# Mutating a nanobody against a Rhizobium etli esterase domain

The target is an SGNH family esterase domain-containing protein from Rhizobium etli: MLAGGNEAVGAGEMIAAYQQLIARARLSGLKTMLCTLLPFEGTNPEFPKGGYYTSAKERIRQQVNHYIRNDADADATMDFDALMRDPARPTRLKPDYDCGDHIHPNDAGYRAMAEAIDLSFLD

The starting binder is a nanobody of 125 residues: DVQLVESGGGSVQAGGSLRLSCAASGKIPRILFGGWFRQAPGKEREGVAAGYTGSRTTYYADSVKGRFTVSLDNAENTVYLQMNSLKPEDTALYYCAALIETYDSSGRLTPSKYWGQGTQVTVSS

Here is the predicted structure of the unmutated complex.
């Protein structure tokens, strides 16, 4: 829930944090991998204001994922959003990968993520 | 019983182009993630390019950026590698690898990793 109504971490703040973490990792000789944010429509419908998922949070997710896919200066990028989303409802996890709460993967979903990492350039 | 079958390898002069194909045999819902690896004689296997179904997100080794393009065709369940401006140092055995959705005996999706047997690319100077 957005405490205080209009107070929320925006895409710009998240992107700045990613940039800072990447820069700090590079100065320390560490490699970075950024993962796109998973969809979460339908999660926690009991959350105030009609549920945890909002169009504003989706817009932030889309903006952050655009940065991760196209602009981040990370050593690698994993597109977990593309891997795990329902092609017919891309703001939702694919049902076959969803444990049932619309935010946490099930065993098959975690296996898909693990196997994609294993096939990536990072090993 | 899914298998990946590579094709399109062969010999070409430096500066030429080749297009590799990697088709999944059998009936599958889709390929989730697919890519290409290569191994030159006396060297370790290295990743070349990879991509995701339904996304423009792709990865390339620095040595092939701007020259190679990976793509996935969901309708044909095939992974492609377009290789342009080929150099002798691109000579290698090229392997396809993919994460493929299959169904287990219970009818559940069970994503699994598959490798092809490789196709030779030889670039002469």

The target's site has an acidic strand edge around D79, a nonpolar stretch including A112, A116 and L119, and a patch formed by K94, D96 and Y97. The nanobody meets it mainly with its three binding loops, CDR1, CDR2 and CDR3. Residues are numbered sequentially along each chain, not by an antibody scheme.

All structures and changes in binding here are predictions, not measurements. Each trial mutates the binder and is compared with the best design so far, initially the starting sequence.

## Trial 1: S55->D

Putting aspartate at position 55 in CDR2 ranks far worse. The original serine hydrogen-bonds to the target's D79, whereas the variant has no reliable pose. Aspartate cannot normally donate that bond, and its negative charge probably repels D79.

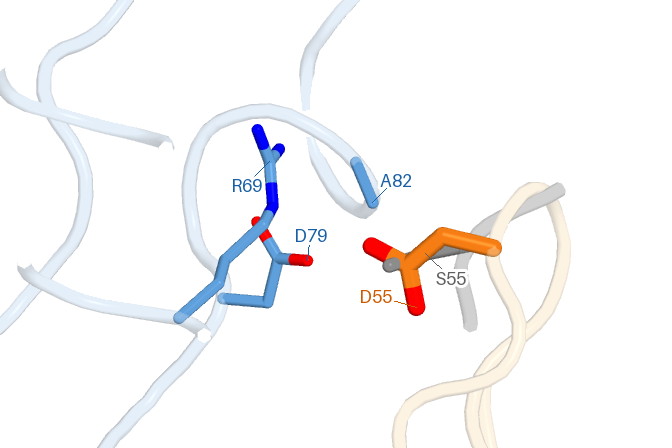
S55->D beside the target's R69, D79 and A82, with the old side chain gray, the new one orange and target residues blue. In every panel, a dashed line is a polar contact in that particular model; a bond that most other predictions lack is treated as absent in the text.

## Trial 2: R30->S

This CDR1 mutation ranks about the same and is not kept. Arginine sits near the target's K94, another positive charge, while serine makes no lasting contact. Elsewhere, the binder's F37 gains packing against the target's L119. Neither that nor removing the like charge brings a clear benefit.

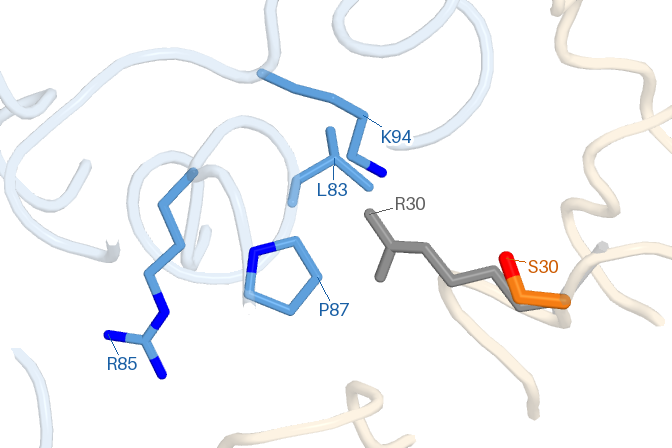
R30->S with the target's L83, R85, P87 and K94.

## Trial 3: P111->I

With isoleucine at 111 in CDR3, the design ranks worse. Proline rests against the target's Y97 and A112, and without it the binder's placement becomes uncertain. Both residues are nonpolar, so what is missed may be proline's compact ring or its restraint on the backbone.

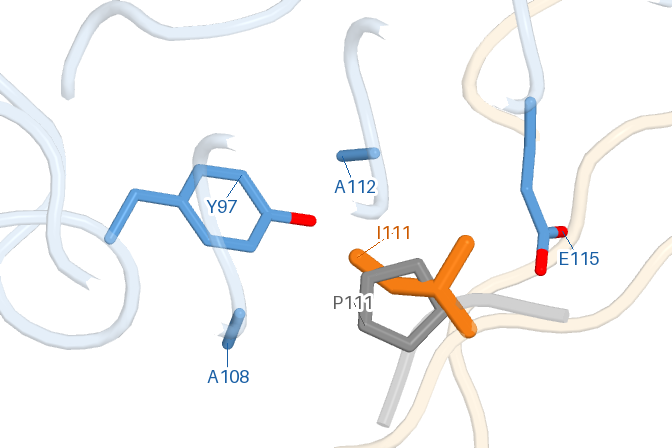
P111->I with the target's Y97, A108, A112 and E115.

## Trial 4: L99->F

Phenylalanine at 99 in CDR3 ranks far worse. Leucine lies along a target helix, touching A112, E115 and A116, but the variant yields no trustworthy complex. Small alanines let a partner come close to a helix, and a rigid aromatic ring may not fit at that distance.

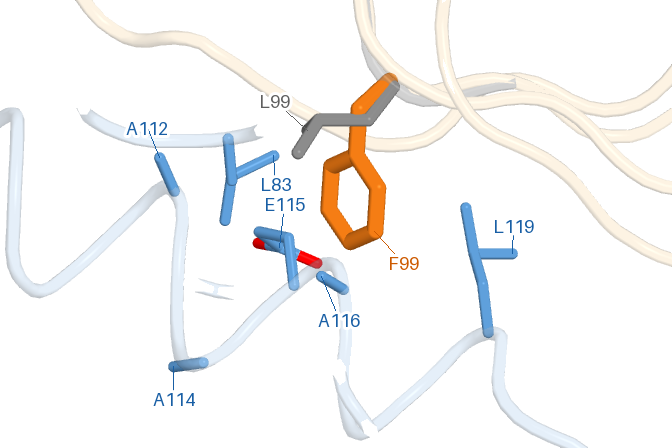
L99->F laid onto the earlier design's pose, with the target's L83, A112, A114, E115, A116 and L119.

## Trial 5: S55->E

The glutamate variant ranks worse. Where serine bonds to the target's D79, there is now no dependable pose to inspect. Glutamate probably suffers from the same repulsion as aspartate, though its longer chain could hold the charge farther away.

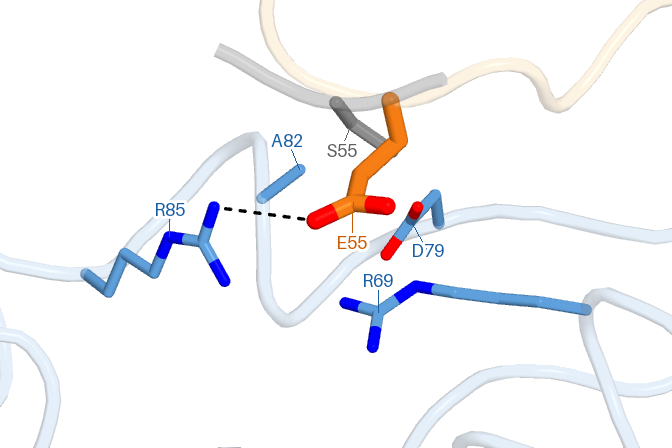
S55->E with the target's R69, D79, A82 and R85.

## Trial 6: S55->K

Lysine at the same position ranks far worse. It might seem a natural replacement for serine opposite the target's acidic D79, yet no convincing pose emerges. The target's positive R69 and R85 are also nearby, so a short, neutral side chain may suit this spot better than either charge.

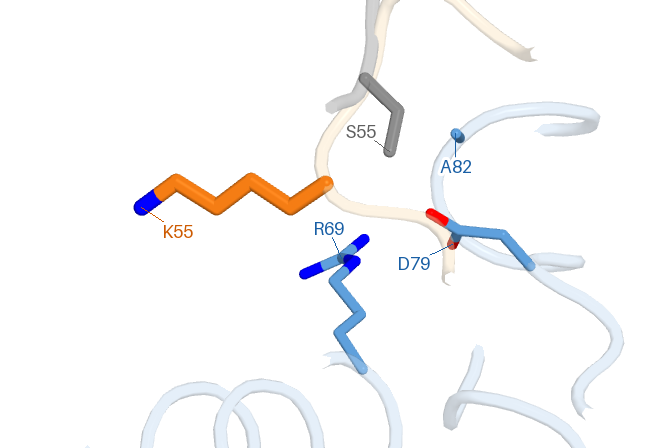
S55->K laid onto the earlier design's pose, with the target's R69, D79 and A82.

## Trial 7: A98->Y

Replacing this CDR3 alanine with tyrosine ranks far worse. Alanine only grazes the target's L119, and the tyrosine variant cannot be placed with confidence. A light contact need not mean spare room: the ring may crowd the interface or the binder's own neighboring residues.

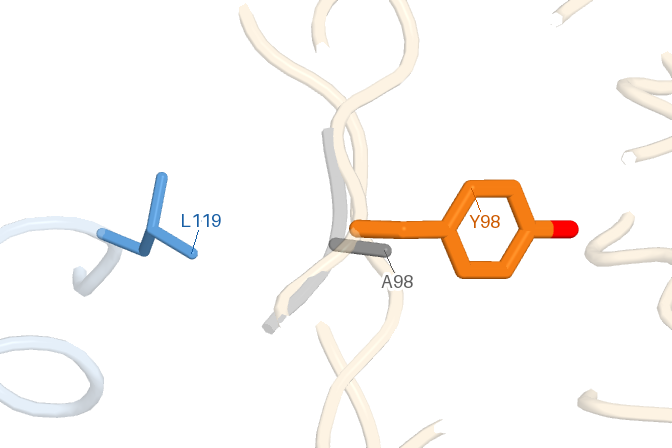
A98->Y with the target's L119.

## Trial 8: S55->Y

Tyrosine at 55 ranks worse. In place of serine's bond to D79, it hydrogen-bonds to the target's R69 and R85 and packs against R69, D79 and A82.

Its neighbors in the binder, however, lose hydrogen bonds: Y52 to the backbone of the target's D79, T57 to D79, and the G54 backbone to R85. The large ring seems to make its own contacts at the expense of the loop's fit.

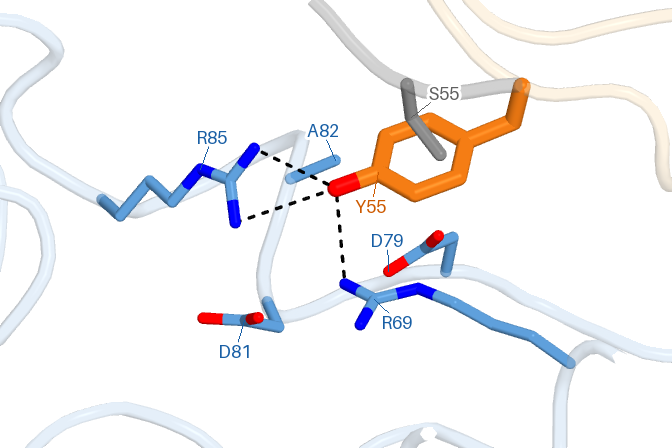
S55->Y with the target's R69, D79, D81, A82 and R85.

## Trial 9: E101->G

Removing this CDR3 side chain ranks far worse. Glutamate forms a salt bridge with the target's K94 and a hydrogen bond with Y97. Glycine can supply neither, and no reliable pose remains. The glutamate is probably an anchor, although glycine may also loosen the loop.

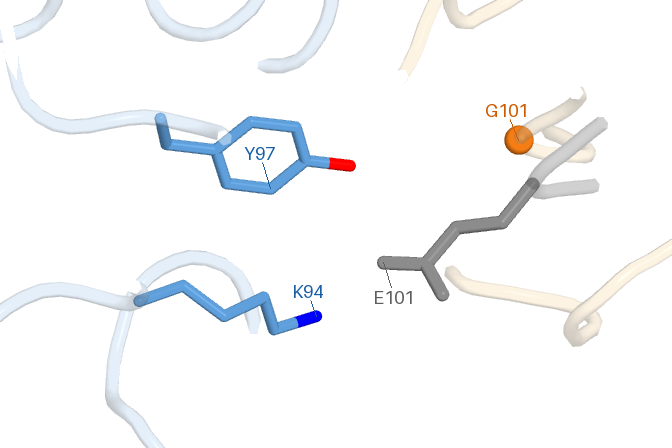
E101->G with the target's K94 and Y97.

## Trial 10: L109->S

Serine at 109 in CDR3 leaves the ranking about the same and is not carried forward. Leucine packs against the target's D96 and Y97, while serine hydrogen-bonds to D96 through both side chain and backbone.

Elsewhere, the binder's F33, F37 and T57 gain packing on the target's A116, L119 and T77, respectively. The binder's L99 loses touch with A116, and its W115 with L119. These exchanges appear to balance out.

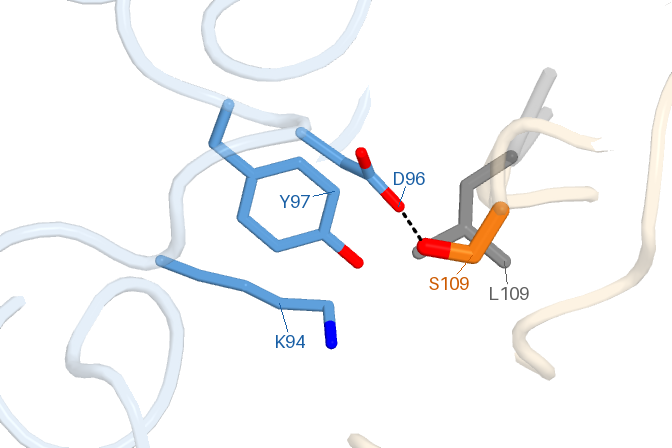
L109->S with the target's K94, D96 and Y97.

## Trial 11: L99->Y

The design ranks far worse with tyrosine at 99. Leucine's fit against the target's A112, E115 and A116 again gives way to an uncertain pose. Phenylalanine fares similarly without a hydroxyl, which points to the ring's size or shape as the problem.

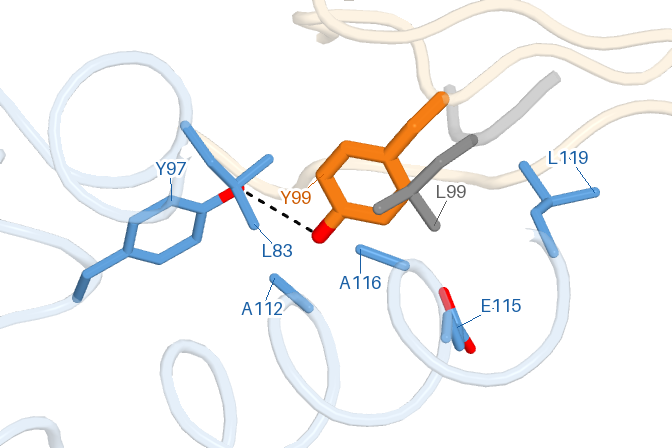
L99->Y with the target's L83, Y97, A112, E115, A116 and L119.

## Trial 12: T57->G

Glycine at 57 in CDR2 ranks far worse. Threonine both hydrogen-bonds to and packs against the target's D79, and the variant has no credible pose. Glycine removes the hydroxyl, the bulk and some backbone stiffness at once, so this trial cannot say which matters.

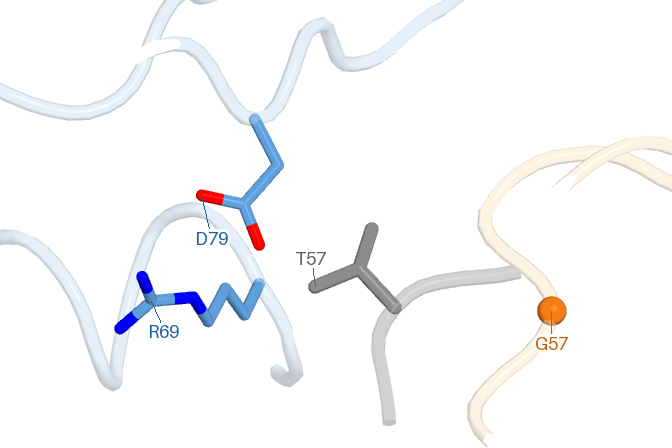
T57->G laid onto the earlier design's pose, with the target's R69 and D79.

## Trial 13: P29->V

Valine at 29 in CDR1 ranks better, and this becomes the best design so far. Neither proline nor valine makes a persistent contact with the target. The binder's F37 gains packing on the target's L119, but it also does so in trials 2 and 10 without benefit, so the contacts do not explain the result. Releasing proline's backbone constraint may help CDR1 settle.

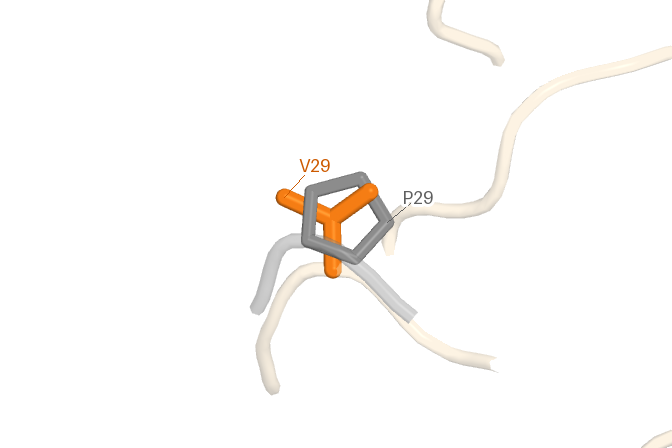
P29->V, with no target residue close enough to be drawn.

## Trial 14: L32->F

Added to the V29 design, this CDR1 mutation ranks far worse. Leucine nestles against the target's L83 and Y97, whereas the phenylalanine variant finds no dependable pose. As at position 99, an aromatic ring may be too bulky for a space that leucine fills.

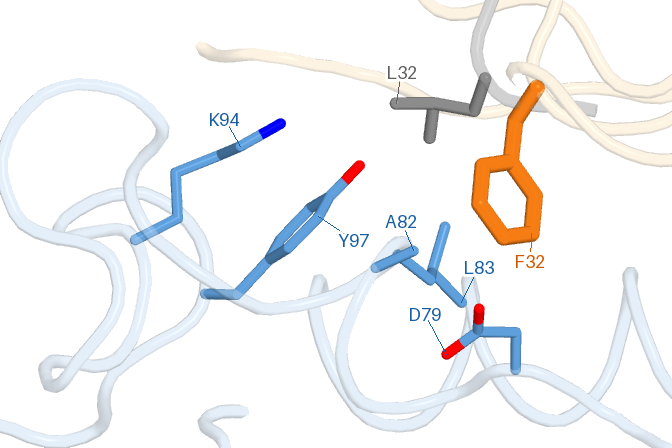
L32->F with the target's D79, A82, L83, K94 and Y97.

## Trial 15: T57->I

Isoleucine at 57 ranks far better and joins V29 in the best design so far. It gives up threonine's hydrogen bond to the target's D79, keeps the packing there and also reaches the target's R69. Elsewhere, the binder's R30 packs on the target's P87, S55 packs on D79, and Y59 hydrogen-bonds to the T77 backbone. The binder's W115 loses contact with L119.

Together with the glycine result, this suggests that position 57 needs branched bulk more than a hydroxyl. Even charged target residues have carbon-rich stems that a nonpolar side chain can cover.

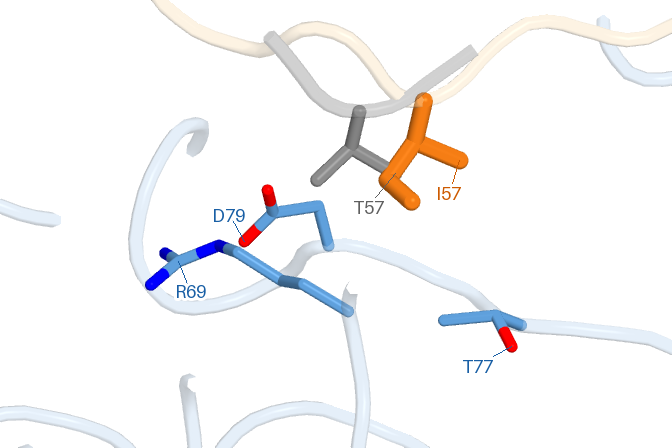
T57->I with the target's R69, T77 and D79.

## Trial 16: F33->Y

Adding a hydroxyl to this CDR1 ring ranks far worse than the V29, I57 design. Phenylalanine packs against the target's A116, L119 and S120, and tyrosine retains only L119. The binder's L99 gains contact with A116, but R30 loses the target's P87, and Y59 loses S120 and L122. The hydroxyl may be hard to accommodate on this largely nonpolar surface, shifting the binder's fit.

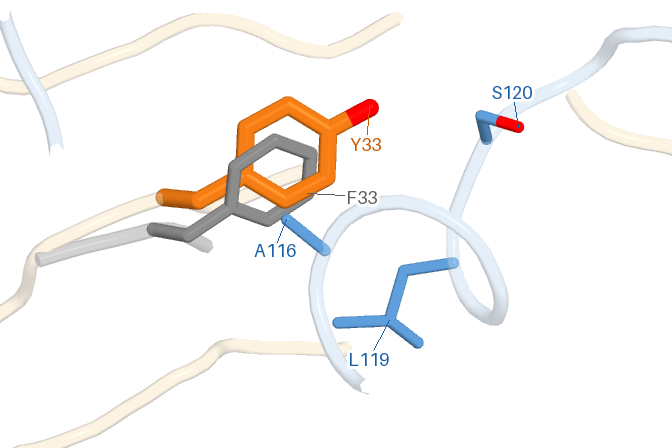
F33->Y with the target's A116, L119 and S120.

## Trial 17: R30->S

Tried with V29 and I57 in place, serine at 30 again ranks about the same and is not adopted. Arginine now packs against the target's P87 while still lying near K94, and serine has no lasting contact. The lost packing and the relieved repulsion may cancel, or both may be minor.

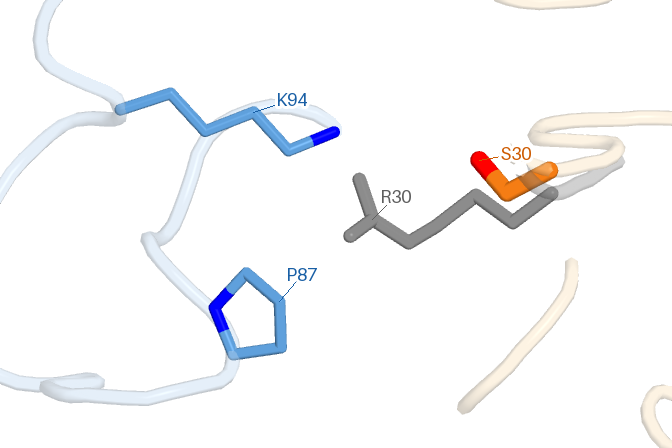
R30->S with the target's P87 and K94.

## The resulting design

The best design overall carries P29->V and T57->I. It ranks far better than the start, and its predicted interface is confident.

Its sequence is: DVQLVESGGGSVQAGGSLRLSCAASGKIVRILFGGWFRQAPGKEREGVAAGYTGSRITYYADSVKGRFTVSLDNAENTVYLQMNSLKPEDTALYYCAALIETYDSSGRLTPSKYWGQGTQVTVSS

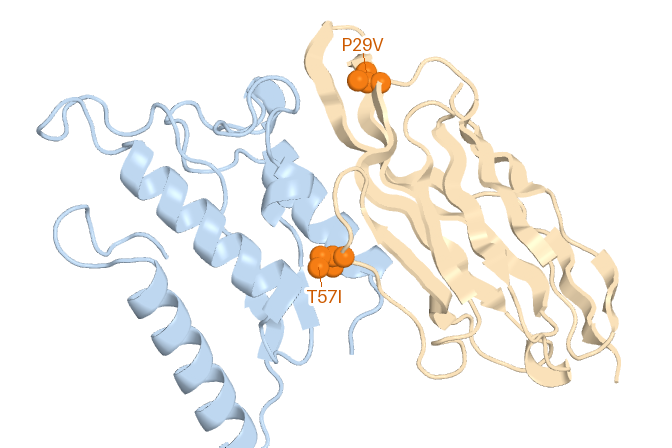
The whole final complex, with the target pale blue, the binder pale orange and the side chains that differ from the start as orange spheres.

## What this target wants from a binder

Around the target's D79, the predictions favor a close-fitting CDR2. That means a small, neutral hydrogen-bond donor at binder position 55, where serine outranks every replacement tried, and a branched nonpolar residue at 57, where isoleucine covers R69 and D79. The binder's Y52, G54, R56 and Y59 add hydrogen bonds in the final model, though none is mutated here.

On the target's nonpolar surfaces, the predictions favor the existing shapes: the binder's L32 against L83 and Y97, F33 against A116 and L119, L99 against A112, and P111 against Y97 and A112. They also favor the binder's acidic E101 opposite K94 and Y97. The binder's K113 forms modelled salt bridges with E115 and D118 but is untested.

Binder positions 30 and 109 tolerate serine, and valine is preferred to proline at 29 despite making no steady contact. The changes to avoid, as predicted, are charge or bulk at 55, aromatic rings at 32, 98 and 99, a ring hydroxyl at 33, glycine at 57 or 101, and isoleucine at 111.